The target is a hemerythrin-like domain-containing protein from Pseudomonadota.

Target sequence: MGLVWREQLSVGNNVIDSDHRYLIEIINRVEESMAAKDRRALAAALDDLAQYSQVHFDREEKIAAAVGYAQVPNLNESHRQLFEKLGQMRSEFDAVGAEWSLEAAEHFTRFLRNWLIDHVIKEDLLMKPVLQKYSPSFDPR

Starting minibinder sequence: QRPYTPEEALDVAFELMGGNIDNLVDMVAIIFEYKLGVEDVDWDKIKKAVRKAGKKNAAKTLLKNLEKSGVSQENLDRFARIIQSRKRSLQ

Predicted starting complex, target first:
């Protein structure tokens, strides 16, 4: 079964939460494409994941700065490391070639689920006390 | 550095969540469900119990309710290692 949004994942900001929900949808598409052995859909989903992750990380940093979160430089460094890890996973998967085993698919699925959940636990939940001082709809456009 | 006990880890998690009981229980729920694969825990019931016990007893009460819900000592120790690693990386 795919990764599922639960309210406990909320960091108290609608923009960030909406991004996390969409990242879950993309990760589930990657998993479905791997299971179906659909290389075109998989490549498209992985491209979407990388592109959306960058947009999401940029939005998170802008929101964090606007609410005065003290650890924005650490957040930026963590986002850079997460994006690097995603690129490493993509290269590892590309090296597997046209066919992949069930074990390889399970490995990459676990990686992507942990990648997102570690992002939330390690960075975004730590912002929640500060974010909760603002409206859930806060967006510093 | 010696390993955190589960109760020590819950105290640190409480501090990281700004001393907010609901945020503590939500963070704990995410770690146990998504990282540790623990299922069938009634987090709403736990949240109510911890609120009733108050901030002074939050970590102790949360630990008691996790044990009562069937969370294994192994998973409590894994949780403690996750929190200790996170705390260390903030320094």
């Amino acid at each position: 079964m795919g990764l599922v949004w639960r309210e406990q994942l909320s960091v108290g900001n609608n923009v960030i939460d909406s991004d996390h929900r969409y990242l879950i949808e993309i990760i589930n598409r990657v998993e479905e494409s791997m299971a179906a052995k659909d290389r075109r859909a998989l490549a498209a989903a992985l491209d979407d994941l990388a592109q959306y992750s960058q947009v999401h990380f940029d939005r998170e940093e802008k929101i964090a700065a606007a609410v005065g979160y003290a650890q924005v430089p650490n957040l930026n460094e963590s986002h850079r490391q997460l994006f690097e890890k995603l690129g490493q996973m993509r290269s590892e998967f590309d090296a597997v070639g046209a066919e992949w085993s069930l074990e390889a698919a399970e490995h990459f699925t676990r990686f992507l689920r942990n990648w997102l959940i570690d992002h939330v636990i390690k960075e975004d939940l730590l912002m929640k006390p500060v974010l909760q001082k603002y409206s859930p709809s806060f967006d510093p456009r | 550095q010696r390993p955190y006990t589960p109760e020590e880890a819950l105290d640190v998690a409480f501090e990281l969540m700004g001393g907010n009981i609901d945020n503590l229980v939500d963070m704990v729920a995410i770690i146990f469900e998504y990282k540790l694969g623990v299922e069938d825990v009634d987090w709403d019931k736990i949240k109510k119990a911890v609120r009733k016990a108050g901030k002074k007893n939050a970590a102790k009460t949360l630990l008691k309710n996790l044990e009562k819900s069937g969370v294994s000592q192994e998973n409590l120790d894994r949780f403690a290692r996750i929190i200790q690693s996170r705390k260390r990386s903030l320094q």

Every structure and every verdict on binding here comes from prediction, not measurement.

The first step is M17L, in the binder's first helix, where Met17 rests against the target's Leu125 and Leu126. By the model's reckoning, the variant is about as good a binder as the starting design, which remains the working design. Leu17 keeps Leu126 but not Leu125, and the binder's Leu16 also slips off Leu126. These peripheral hydrophobic contacts seem to allow some rearrangement.

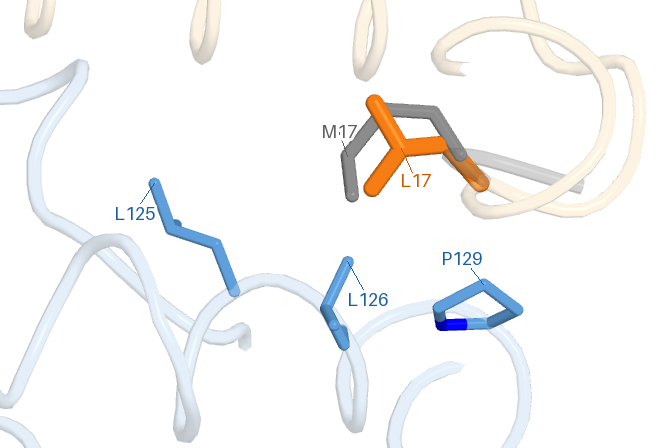
M17L near the target's Leu125, Leu126 and Pro129, with the old side chain gray, the new one orange and target residues blue. Throughout, dashed lines are the polar contacts of just the one model drawn; the description keeps to bonds found in a majority of the models.

D26L, in the second helix, replaces an aspartate that lies against the target's Gln8 and forms a salt bridge with its Lys128. The predicted interaction is greatly weakened, and the substitution is dropped. The variant has no reliable placement on the target. Leucine cannot pair with a charge, and a hydrocarbon side chain probably suits these polar neighbors poorly.

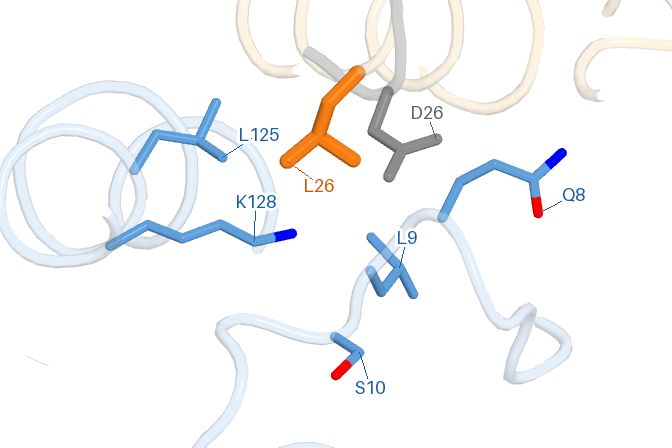
D26L with the target's Gln8, Leu9, Ser10, Leu125 and Lys128.

M27F alters the adjacent binder residue, a methionine touching the target's Leu125. The modeled complex suggests tighter binding, and the variant becomes the working design. Phe27 meets the same leucine, and its broad, rigid ring may cover that hydrophobic surface better than a flexible chain does. The gain comes even as the binder's Asp26 loses its salt bridge to Lys128, so that bridge alone is unlikely to explain the previous result.

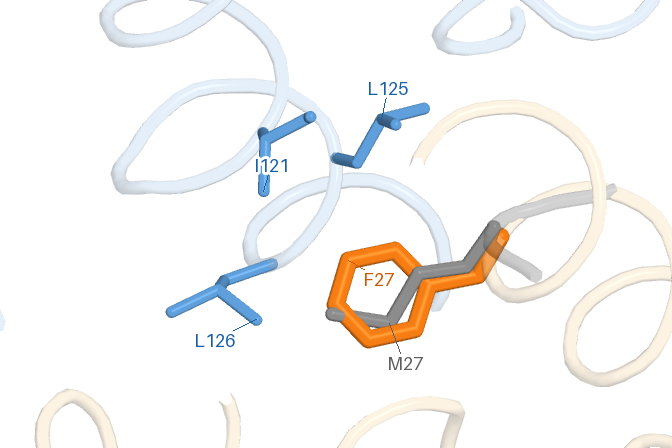
M27F with the target's Ile121, Leu125 and Leu126.

V50I falls in the binder's third helix, at a valine with no lasting contact with the target. Carrying V50I, the binder forms a predicted interaction that roughly matches that of the working design, and valine stays. Isoleucine is equally uninvolved, as expected for a conservative change away from the interface.

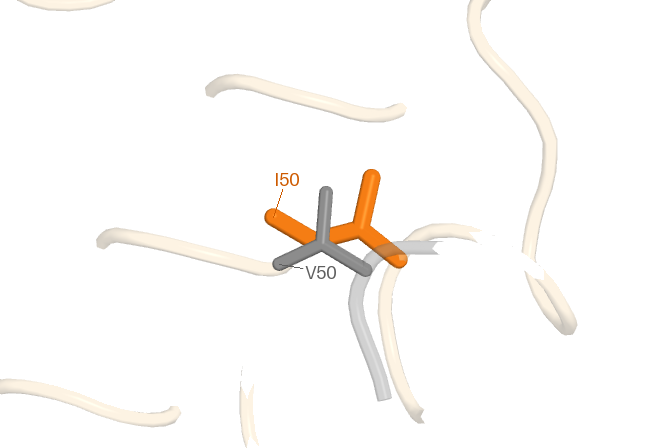
V50I, with no target residue close enough to be drawn.

The next step combines Y34R and L90V. The binder's Tyr34, in the second helix, lies against the target's Leu3, Arg6 and Ile117 and hydrogen-bonds to the backbone of Val4. Its Leu90, in the fifth helix, touches the target's Leu126. The pair is predicted to reduce affinity and is set aside. Arg34 retains the backbone bond and Ile117, but gives up Leu3 and brings a positive charge close to Arg6. Val90 only grazes the target's Gln71, Asn74 and Leu126. Charge repulsion, thinner packing or both could be responsible.

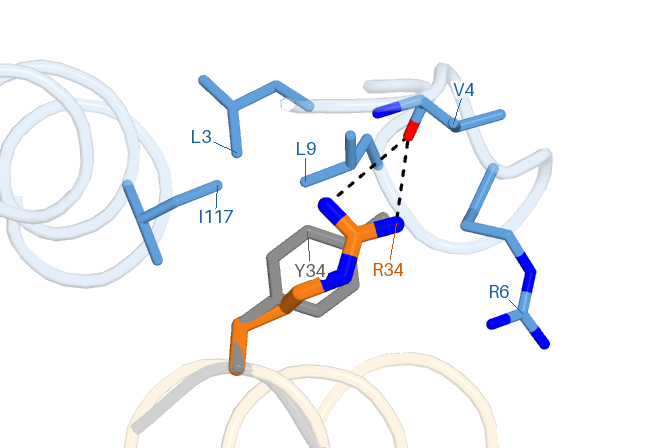
Y34R with the target's Leu3, Val4, Arg6, Leu9 and Ile117.

N23E comes together with L90K. Asn23, in the binder's second helix, sits against the target's Lys128 and hydrogen-bonds to Gln132, while Leu90 again starts on Leu126. In silico, affinity falls far below that of the working design, and neither substitution is kept. No dependable bound arrangement emerges, so contacts offer no explanation. Glutamate might seem a natural partner for Lys128, but its effect cannot be separated from that of the new lysine.

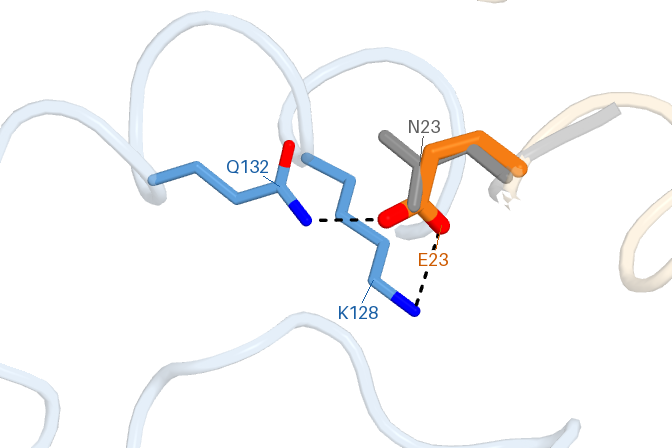
N23E with the target's Lys128 and Gln132.

Y34F and K35Y change the tyrosine bonded to the target's Val4 backbone and the lysine next to it. That lysine lies along the target's Ile117 and Ile121 and forms a salt bridge with Asp118. By the model's reckoning, this variant is a weaker binder, and the working design stands. Phe34 touches Arg6, Leu9 and Ile117, but has no hydroxyl for the backbone bond. Tyr35 keeps both isoleucines and hydrogen-bonds to the target's Asp118 and Lys122. Those neutral bonds apparently do not make up for the loss of the backbone bond, the salt bridge or both.

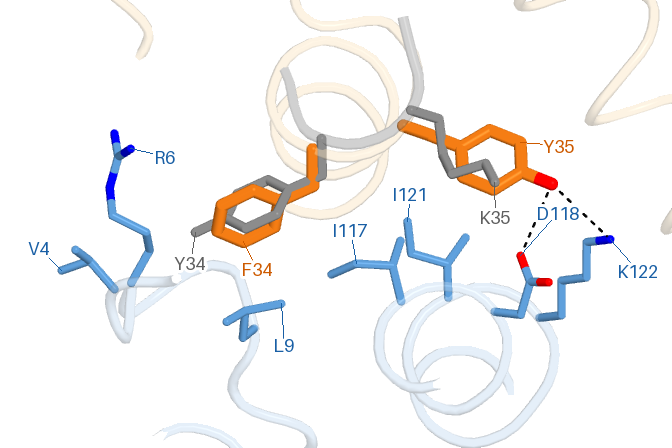
Y34F and K35Y with the target's Val4, Arg6, Leu9, Ile117, Asp118, Ile121 and Lys122.

Y34N and K35P act on the same two binder residues, which between them reach from the target's Leu3–Arg6 loop to its Ile117–Ile121 helix surface. The predicted interaction is sharply weakened, and the pair is discarded. Asn34 retains only Ile117, and Pro35 makes no persistent contact. Farther off, the binder's Arg86 loses its bond to the backbone of the target's Lys122 and its contact with Leu126. Both new side chains are short, and proline may also distort the helix, which could account for the wider disruption.

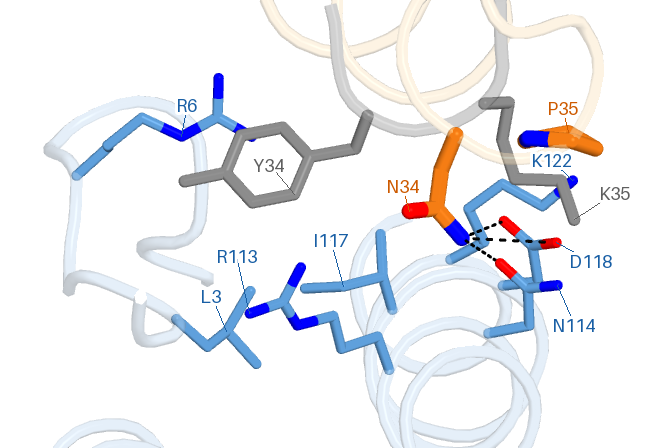
Y34N and K35P with the target's Leu3, Arg6, Arg113, Asn114, Ile117, Asp118 and Lys122.

A29Q and I30A lie midway along the binder's second helix. Ala29 just brushes the target's Gln8, whereas Ile30 contacts Gln8, Leu9 and Ile121. The modeled complex suggests that the pair tightens binding, and both join Phe27 in the working design. Gln29 now rests on Gln8, and Ala30 keeps Gln8 and Ile121. Elsewhere on the binder, Asp26 regains its salt bridge with Lys128, Glu33 gains a hydrogen bond to Gln8, and Tyr34 gains one to the backbone of Arg6. The smaller residue may let the helix settle more favorably while glutamine adds surface, though neither substitution is tested alone.

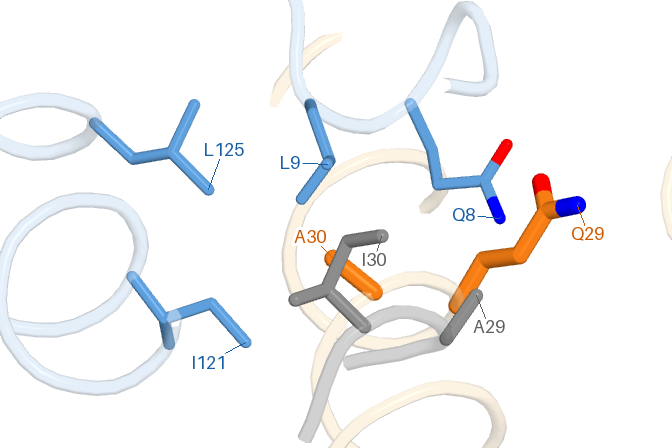
A29Q and I30A with the target's Gln8, Leu9, Ile121 and Leu125.

M17P returns to the binder's first helix, where the methionine now touches only the target's Leu126. Carrying M17P, the binder forms a predicted interaction far weaker than that of the working design, so methionine is retained. Pro17 merely skims the target's Leu125 and Pro129. Since leucine is tolerated here, the likely cause is specific to proline, which has little reach and no backbone amide hydrogen to support a helix.

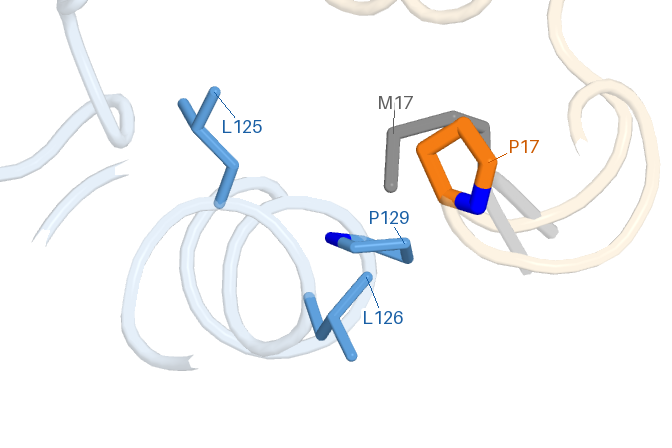
M17P with the target's Leu125, Leu126 and Pro129.

E74D shortens a glutamate in the binder's fifth helix that has no regular partner on the target. The substitution is predicted to be about neutral for affinity and is not adopted. Aspartate preserves the charge and likewise stays clear of the interface.

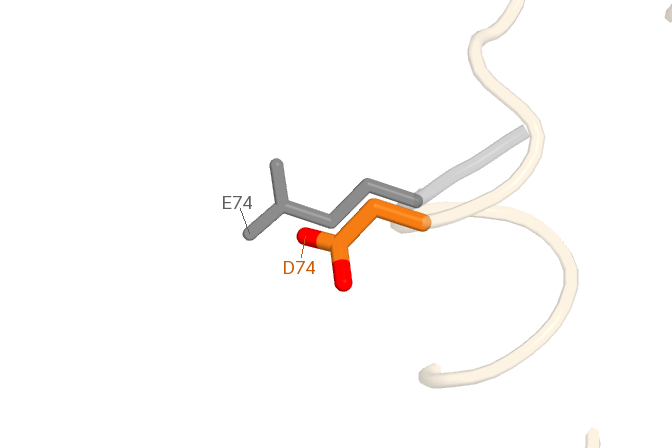
E74D, with no target residue near enough to be shown.

L16V is paired with E33T. The binder's Leu16 at this point only grazes the target's Leu126 and Pro129, while its Glu33 forms a salt bridge with Arg6 and a hydrogen bond with Gln8. In silico, affinity declines relative to the working design, which is left unchanged. Val16 does settle against Leu126, but Thr33 loses both polar links and hardly reaches Gln8. The missing glutamate is the more obvious suspect, although the branched side chains of both valine and threonine are also less suited to helices.

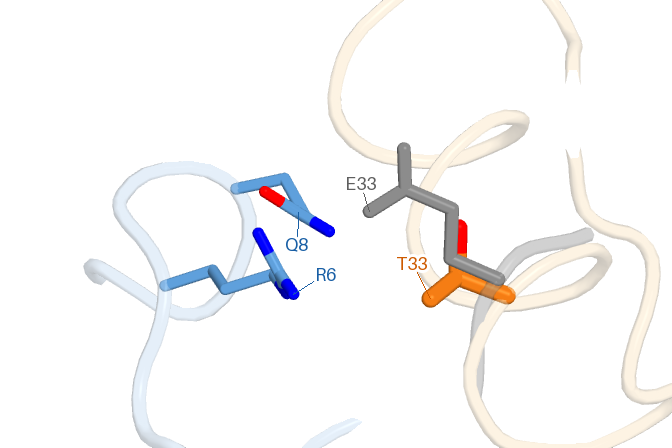
E33T with the target's Arg6 and Gln8.

R86I, in the fifth helix, replaces an arginine that lies against the target's Lys122, hydrogen-bonds to its backbone and forms a salt bridge with Glu123. By the model's reckoning, the variant is a stronger binder, and it becomes the working design. Ile86 gives up both polar bonds and sits against Lys122 and Leu126. A compact hydrophobic group probably suits the leucine and the hydrocarbon stem of the lysine, and it removes a positive charge from beside that lysine. Exposed polar bonds, which compete with water, can be worth less than they appear.

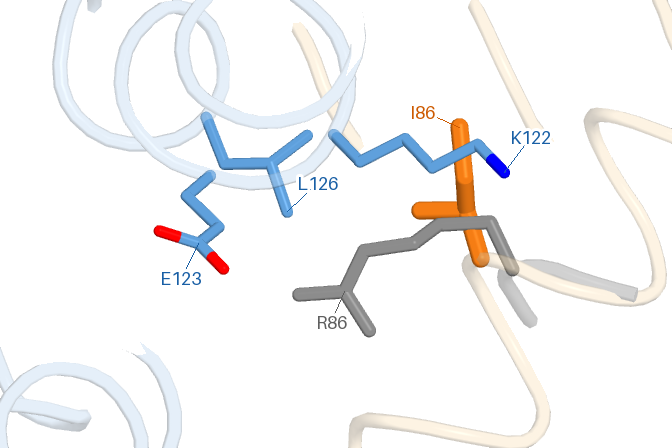
R86I with the target's Lys122, Glu123 and Leu126.

N23Y and K35H are tried together. The binder's Asn23 still contacts the target's Lys128 and bonds to Gln132, and its Lys35 touches Ile117 and pairs with Asp118. The predicted interaction is weakened, and the pair is not carried forward. Tyr23 preserves the asparagine's contacts and also leans on Gln132. His35 hydrogen-bonds to Asp118 and touches Ile121 and Lys122, while the binder's Tyr34 picks up Ile121. Mostly uncharged histidine may be a poor replacement for lysine opposite an aspartate, but a cost from the bulky Tyr23 cannot be excluded.

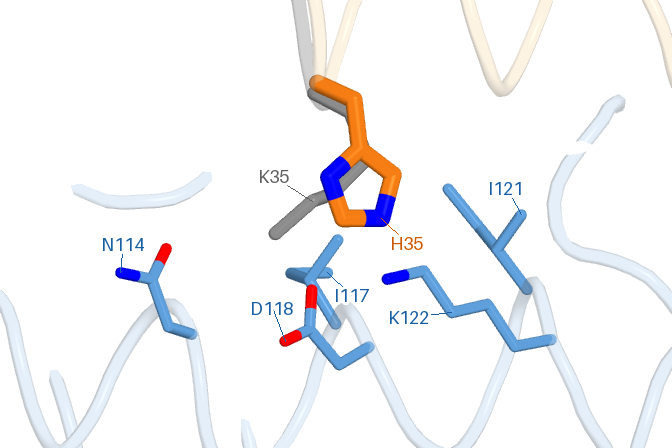
K35H with the target's Asn114, Ile117, Asp118, Ile121 and Lys122.

L90R changes the leucine near the binder's C-terminus that rests on the target's Leu126. The modeled complex suggests essentially unchanged binding, and leucine stays. Arg90 maintains the contact, presumably through its hydrocarbon stem, and adds a hydrogen bond to the target's Tyr69 with no evident benefit. Positive charge here is therefore not by itself a convincing explanation for the earlier result with N23E and L90K.

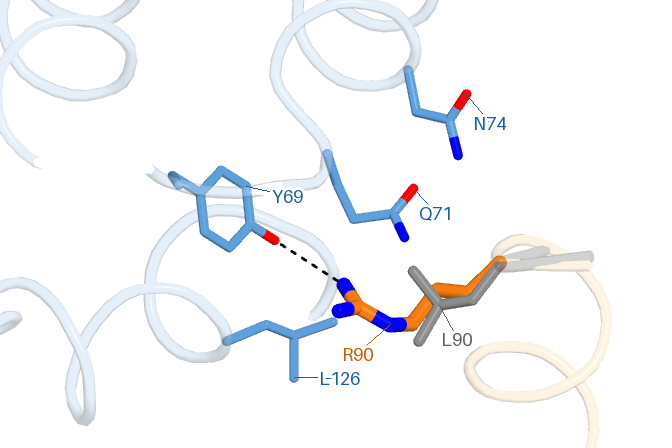
L90R with the target's Tyr69, Gln71, Asn74 and Leu126.

N23S shortens the binder asparagine that touches the target's Lys128 and bonds to Gln132. Carrying N23S, the binder forms a predicted interaction on par with that of the working design, which keeps asparagine. Ser23 holds the hydrogen bond but loses Lys128, and the binder's Phe27 loses a contact with the target's Ile121. A small polar side chain seems sufficient at this edge.

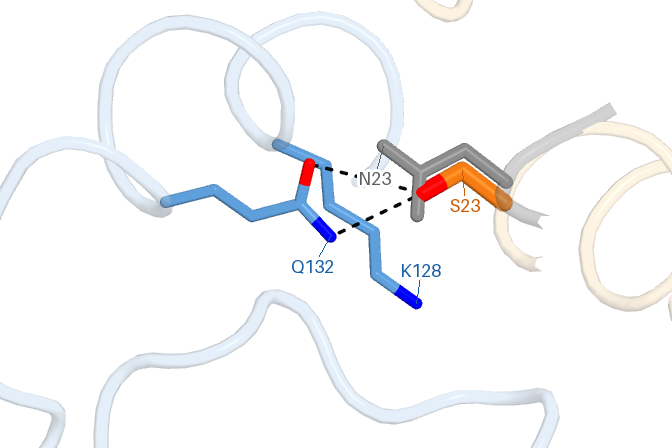
N23S with the target's Lys128 and Gln132.

The best design overall carries M27F, A29Q, I30A and R86I. It is predicted to bind far better than the starting design, with a confidently modeled interface.

Final sequence: QRPYTPEEALDVAFELMGGNIDNLVDFVQAIFEYKLGVEDVDWDKIKKAVRKAGKKNAAKTLLKNLEKSGVSQENLDRFARIIQSIKRSLQ

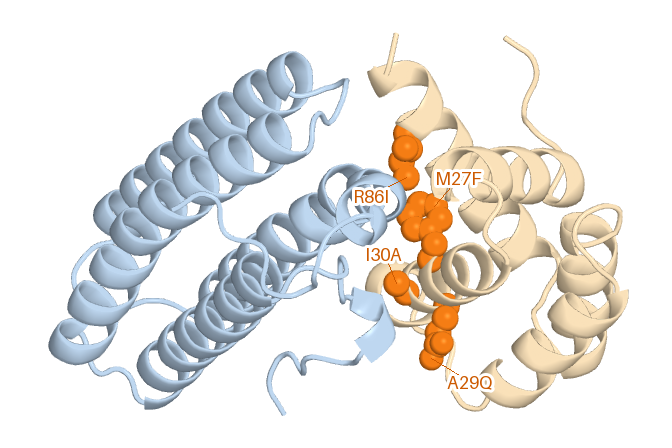
The final complex, with the target pale blue, the binder pale orange and the side chains that differ from the start as orange spheres.

The predictions favor a binder that covers the target's hydrophobic strip of Ile117, Ile121, Leu125 and Leu126 and keeps polar partners along its borders. The binder's second helix carries most of this interface. Phe27 spreads over Ile121, Leu125 and Leu126, Ile31 adds to the cover of Ile121, and a small Ala30 is favored in combination with Gln29 against Gln8. From the flanking helices, Leu16, Met17, Ile86 and Leu90 converge on Leu126. Position 86 favors isoleucine over arginine, whereas position 17 also accepts leucine and position 90 arginine.

Along the borders, the predictions favor keeping Asp26 opposite the target's Lys128, Glu33 opposite Arg6 and Gln8, and Lys35 opposite Asp118. Tyr34 supplies both a ring for packing and a hydroxyl for the backbone of the target's N-terminal loop, and a small polar residue at position 23 serves Gln132. The case for positions 33 to 35 rests on paired substitutions and is correspondingly less certain. The predictions disfavor proline in the contacting helices, leucine at position 26, and probably a positive charge beside Arg6 or the exchange of a charged partner for a neutral one at positions 33 and 35. Conservative changes away from the interface offer no predicted gain.